Reading a nanobody interface on an RsbRD N-terminal domain

The target is a bacterial protein containing an RsbT co-antagonist RsbRD N-terminal domain.

Target sequence: MAAKKSASAAIPPKERERFEECVAGIRSFLELWTQFYWAFRHAFLGEPVTSQSEYQFLQMKSEVARRHQFLFEQLGDLYINGGLLTDLLRMIVNLEKVSKTQKDNYHKIEKFWHMVFLNLQDTLISIQFRLDQEDKQ

The binder is a nanobody of 118 residues, numbered sequentially along its chain rather than by an antibody scheme.

Starting sequence: EVQLVESGGGLVQPGGSLRLSCTASGMITDLNIMGWYRQAPGNQRELAATITFRGGTGYADSVKGRFTISRDKNTVYLQMNSLKPEDTAVYYCHLWLIDYRGRSKDYWGQGTQVTVSS

The target's site is helical and draws on two stretches, Arg27 to Trp38 and Trp113 to Lys136. They mix hydrophobic side chains, such as Leu30, Phe117 and Phe129, with polar and charged ones, such as Glu31, Gln121 and Asp122.

Nothing here is measured in a lab: the structures are predicted, and every outcome comes from a computed score of the interface. Each trial makes a substitution in the baseline, the best binder up to that point.

1. Q: What does T52V do in CDR2? A: Predicted affinity falls sharply, so the baseline stays. Val52 packs against target Gln121 just as Thr52 does, and the contacts offer no explanation. Valine has nearly the shape of threonine with a methyl in place of the hydroxyl, which suggests that polarity matters here.

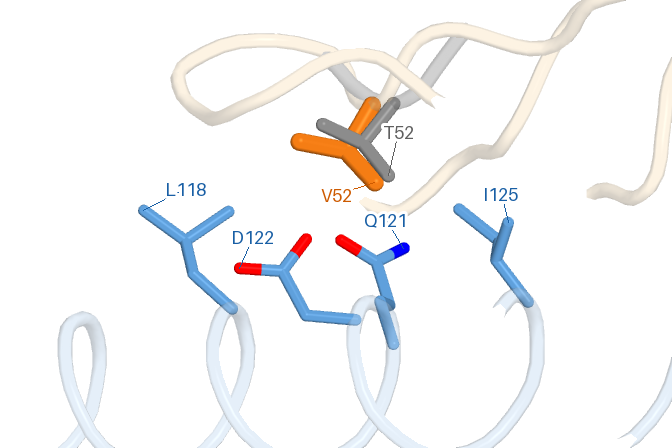
T52V beside target Leu118, Gln121, Asp122 and Ile125, with the old side chain gray, the new one orange and the target blue. In every panel, a dashed line is a polar contact in that particular model; a bond that most other predictions lack is treated as absent in the text.

2. Q: How does T50P fare in the same loop? A: It is predicted to be tolerated, without a gain, and is not kept. Both threonine and proline lie against target Ile125 and Phe129. That hydrophobic patch seems content with either compact side chain, with no need for a hydroxyl.

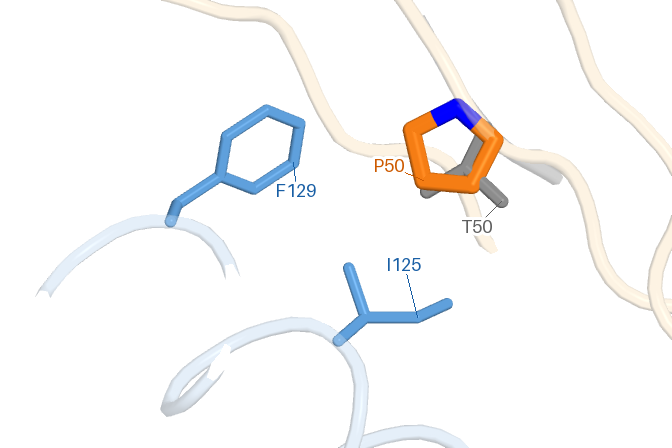
T50P with target Ile125 and Phe129.

3. Q: What follows from D99E in CDR3? A: The score is essentially unchanged, and Asp99 stays. Either acid only grazes target Thr34, so the added length has little to act on. Nearby, binder Gly102 loses its backbone hydrogen bond to target Gln35 at no evident cost.

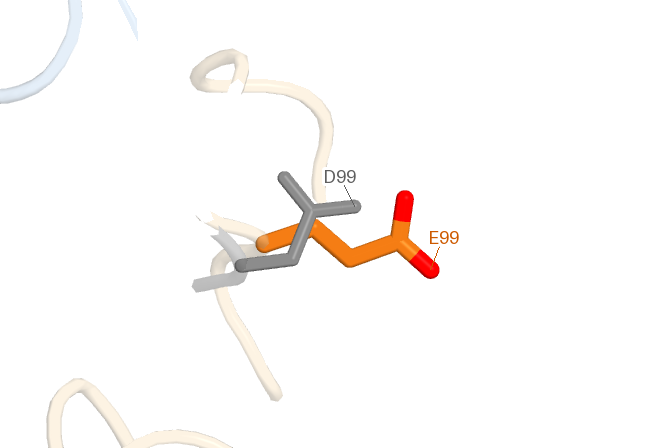
D99E, with no target residue close enough to be drawn.

4. Q: What is the effect of S104F in CDR3? A: It is predicted to be severely damaging and is dropped. Ser104 sits against target Glu31 and hydrogen bonds to it through both backbone and side chain. With phenylalanine, the binder has no reliable placement. The ring cannot replace the hydroxyl's bond and is probably too bulky for so close an approach.

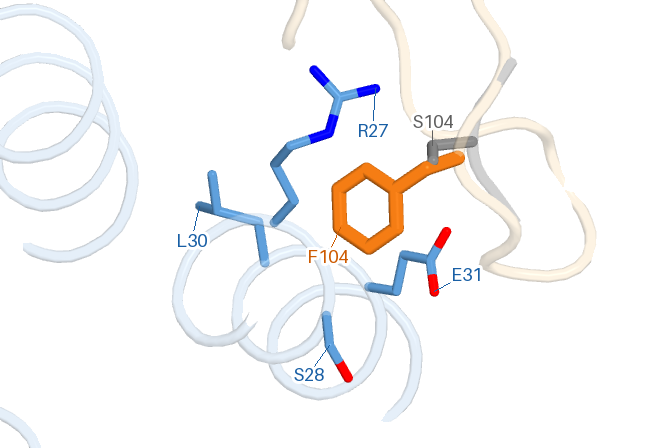
S104F overlaid on the baseline pose, with target Arg27, Ser28, Leu30 and Glu31.

5. Q: How does T52I compare with the baseline? A: It is far inferior by the score, so Thr52 remains. Threonine rests on target Gln121, whereas the isoleucine variant yields no trustworthy complex. Like valine, isoleucine keeps the branched shape and gives up the hydroxyl, again suggesting that a purely hydrophobic group is unwelcome.

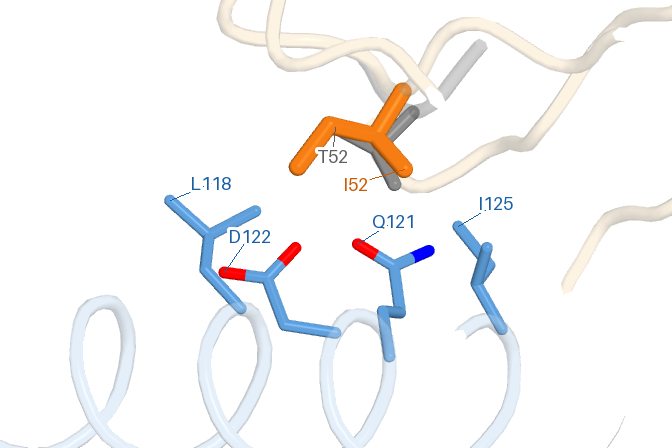
T52I with target Leu118, Gln121, Asp122 and Ile125.

6. Q: What happens with L31M in CDR1? A: Predicted affinity holds level, and Leu31 is retained. Leucine packs on target Thr34 and Phe117; methionine preserves both contacts and also reaches target Trp113. Either hydrophobic chain appears to serve, and the extra reach earns nothing.

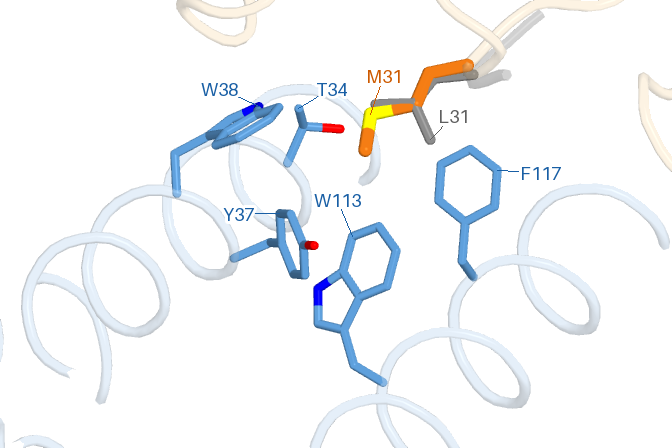
L31M with target Thr34, Tyr37, Trp38, Trp113 and Phe117.

7. Q: What comes of G58M in CDR2? A: The variant is predicted to bind more weakly and is set aside. Gly58 has only marginal contact with target Ile125 and Phe129, while methionine packs on both and on target Ser126. The added contacts do not account for the decline. Glycine may allow a close fit or a backbone shape that methionine disturbs.

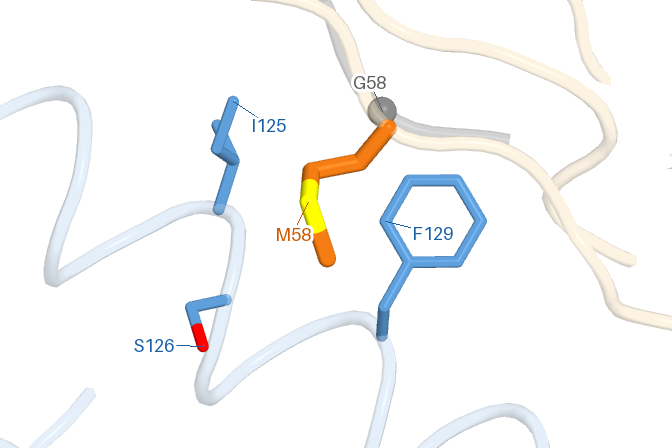
G58M with target Ile125, Ser126 and Phe129.

8. Q: How does the design respond to W96E in CDR3? A: Predicted affinity drops steeply, leaving the baseline in place. Trp96 spreads across target Arg27, Leu30 and Leu124, and with glutamate the modelled docking becomes uncertain. An acid could in principle pair with the arginine, but it would replace a broad ring with a charge beside two leucines, probably a poor exchange.

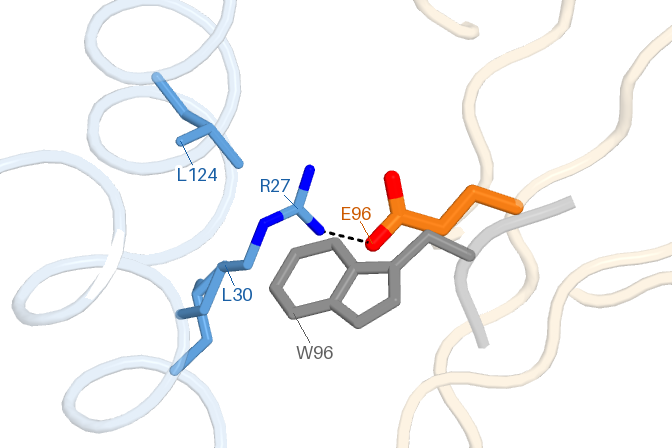
W96E with target Arg27, Leu30 and Leu124.

9. Q: What does G102A do in CDR3? A: It is plainly inferior by the score and is not adopted. Glycine's backbone hydrogen bond to target Gln35 gives way to alanine packing on target Thr34 and Gln35, and binder Leu31 loses contact with that Thr34. The same bond disappears harmlessly in trial 3, so crowding by the methyl or a shift in the loop is a likelier cause.

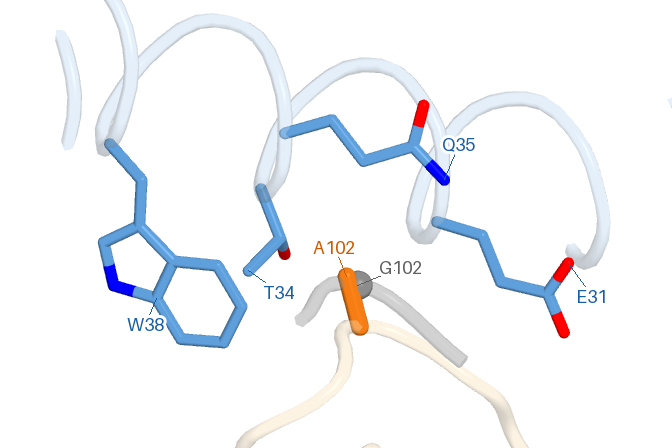
G102A with target Glu31, Thr34, Gln35 and Trp38.

10. Q: How does Y59F fare in CDR2? A: It is neutral by the score, and Tyr59 stays. Both rings merely brush target Phe129, so the hydroxyl seems dispensable. Binder Arg38 comes near the like-charged target Lys136, with no apparent net penalty.

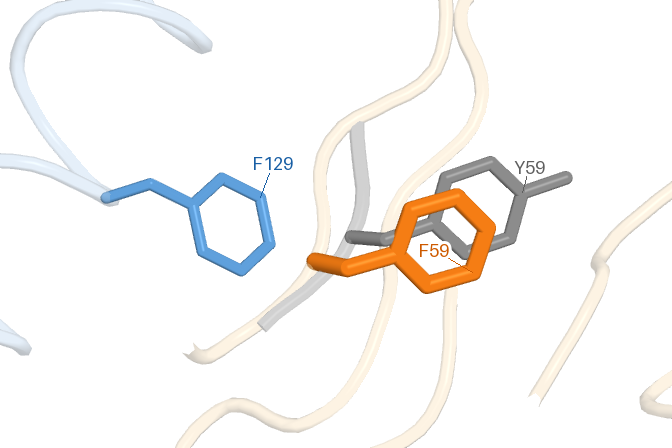
Y59F with target Phe129.

11. Q: What is the effect of G56S in CDR2? A: Predicted affinity rises, and this variant becomes the baseline. Gly56 only skims target Ile125, but serine forms a hydrogen bond to target Asp122. Binder Thr52 also gains packing on that Ile125, while binder Asp61 stops packing on target Gln133. A small hydroxyl suits an exposed carboxylate, and the new bond plausibly drives the gain.

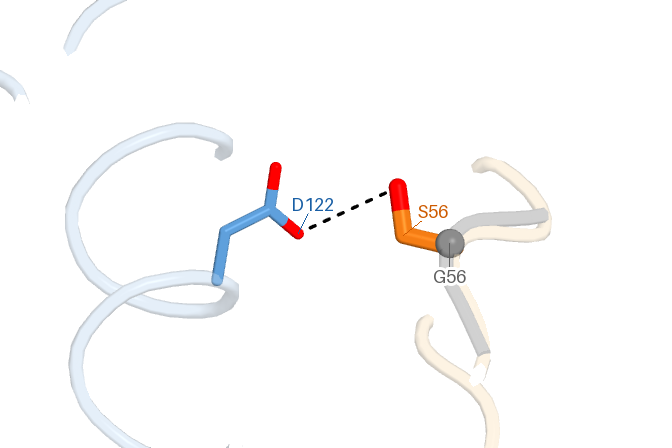
G56S with target Asp122.

12. Q: What follows from I98R in CDR3? A: The variant is predicted to bind much more weakly and is discarded. Ile98 nestles against target Leu30, Thr34 and Phe117. With arginine, the binder docks differently, and the new charge ends up near the positive target Arg27. The largely nonpolar patch probably cannot accommodate a long, charged side chain.

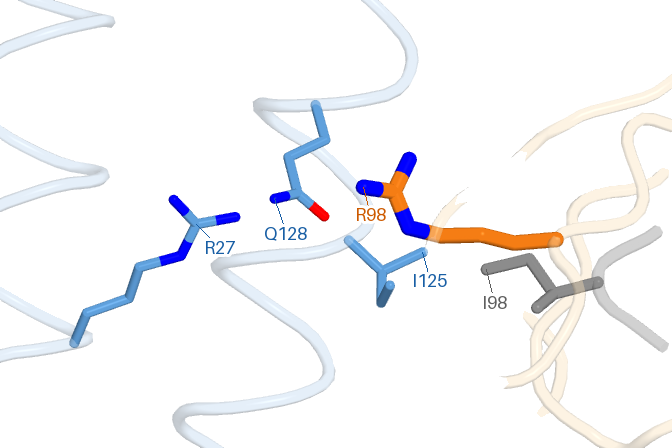
I98R with the two binders superimposed, showing target Arg27, Ile125 and Gln128.

13. Q: What happens with R54Q in CDR2? A: It is superior by the score and joins G56S in the baseline. In the preceding baseline, Arg54 packs on target Leu118. Glutamine keeps that contact and adds packing and a hydrogen bond with target His114. Binder Asn32 loses its backbone hydrogen bond to target Gln121, and binder Thr52 leaves target Ile125. The shorter, neutral amide seems to fit the histidine well enough to outweigh both losses.

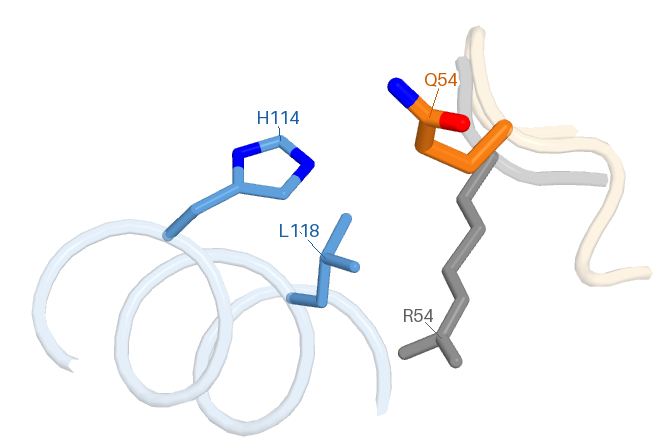
R54Q with target His114 and Leu118.

14. Q: How does T52L fare in CDR2? A: The substitution is predicted to be highly damaging and is not carried forward. Thr52 still lies on target Gln121 in the baseline, but leucine leaves the complex without a dependable pose. Leucine branches differently from valine and isoleucine, so their shared lack of polarity is a likelier problem than any one shape.

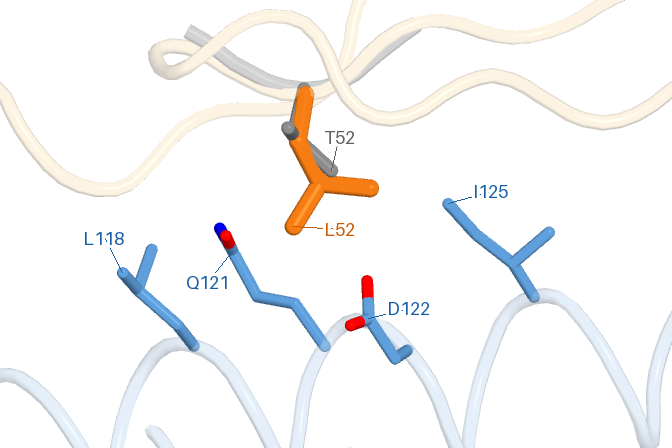
T52L overlaid on the baseline pose, with target Leu118, Gln121, Asp122 and Ile125.

15. Q: What does I33T do in CDR1? A: Predicted affinity falls a long way, and Ile33 is kept. Isoleucine packs on target Gln121, whereas threonine hydrogen bonds to it, and binder Leu31 gains contact with target Trp113. The new bond apparently cannot replace the lost nonpolar bulk, which may also support the loop. Two binder positions facing the same glutamine can thus prefer different chemistry.

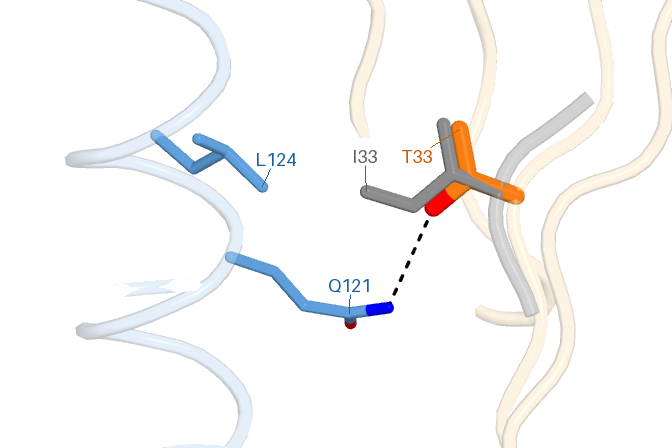
I33T with target Gln121 and Leu124.

16. Q: What comes of Y59L in CDR2? A: It is predicted to be tolerated but offers no advantage, so the baseline stands. Leucine, like tyrosine, makes only glancing contact with target Phe129. Together with Y59F, this suggests that neither the hydroxyl nor the ring is needed at this peripheral position.

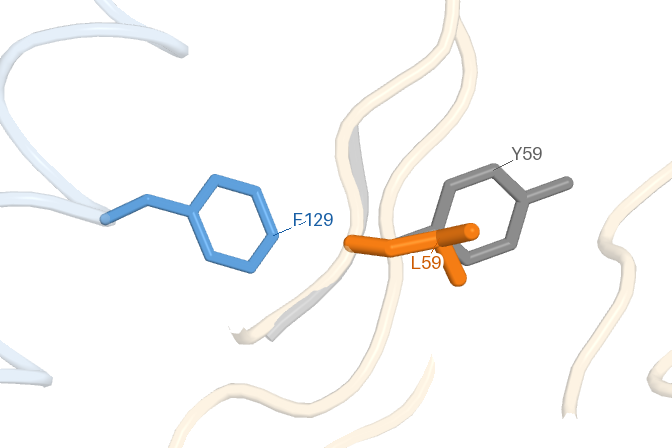
Y59L with target Phe129.

17. Q: What is the effect of T52R in CDR2? A: The variant is predicted to bind more weakly and is not kept. Arg52 retains threonine's packing on target Gln121, adds packing and a hydrogen bond to the backbone at target Leu118, and forms a salt bridge with target Asp122. Binder Ile33 gains contact with target Ile125, but binder Gln54 comes off Leu118. The decline is milder than with the hydrophobic replacements, consistent with a preference for polarity, though arginine's length may crowd its neighbors.

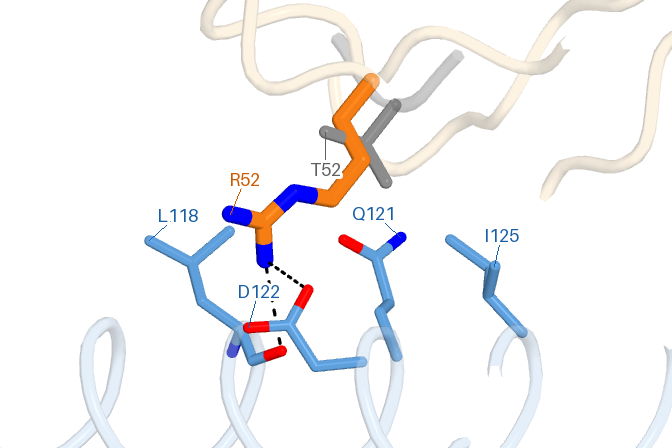
T52R with target Leu118, Gln121, Asp122 and Ile125.

The best design overall is G56S/R54Q. It is far superior to the starting nanobody by the score, and its interface is predicted with confidence.

Final sequence: EVQLVESGGGLVQPGGSLRLSCTASGMITDLNIMGWYRQAPGNQRELAATITFQGSTGYADSVKGRFTISRDKNTVYLQMNSLKPEDTAVYYCHLWLIDYRGRSKDYWGQGTQVTVSS

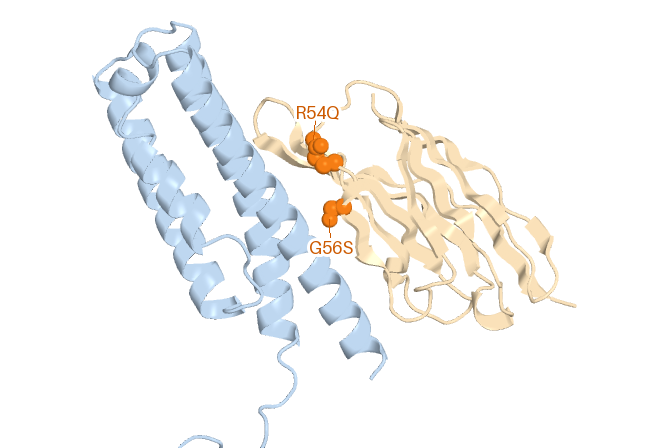
The final complex, with the target pale blue, the binder pale orange and the G56S/R54Q side chains as orange spheres.

For this target, the predictions favor a hydrophobic center bordered by modestly sized polar groups. The binder needs a broad ring like Trp96 over target Arg27, Leu30 and Leu124, and a nonpolar chain like Ile98 on target Leu30, Thr34 and Phe117. Target Gln121 is best met by hydrophobic Ile33 alongside small, polar Thr52. Around these, the favored hydrogen bonds run from binder Ser104 to target Glu31, from Ser56 to target Asp122, and from Gln54 to target His114.

The final model also places binder Tyr100 on target Trp38 and binder Leu47 and Ala60 on target Phe129, with salt bridges from Asp106 to target Arg27 and from Glu46 to target Lys136. No trial tests those positions. Binder positions 31, 50, 59 and 99 accept the substitutions tried.

The predictions argue against charge at binder positions 96 and 98, a polar residue at 33, hydrophobic or long side chains at 52, a bulky ring at 104, and replacing the glycines at 58 and 102. Extra contacts alone do not reliably raise predicted affinity; the side chain's size and polarity must suit the spot.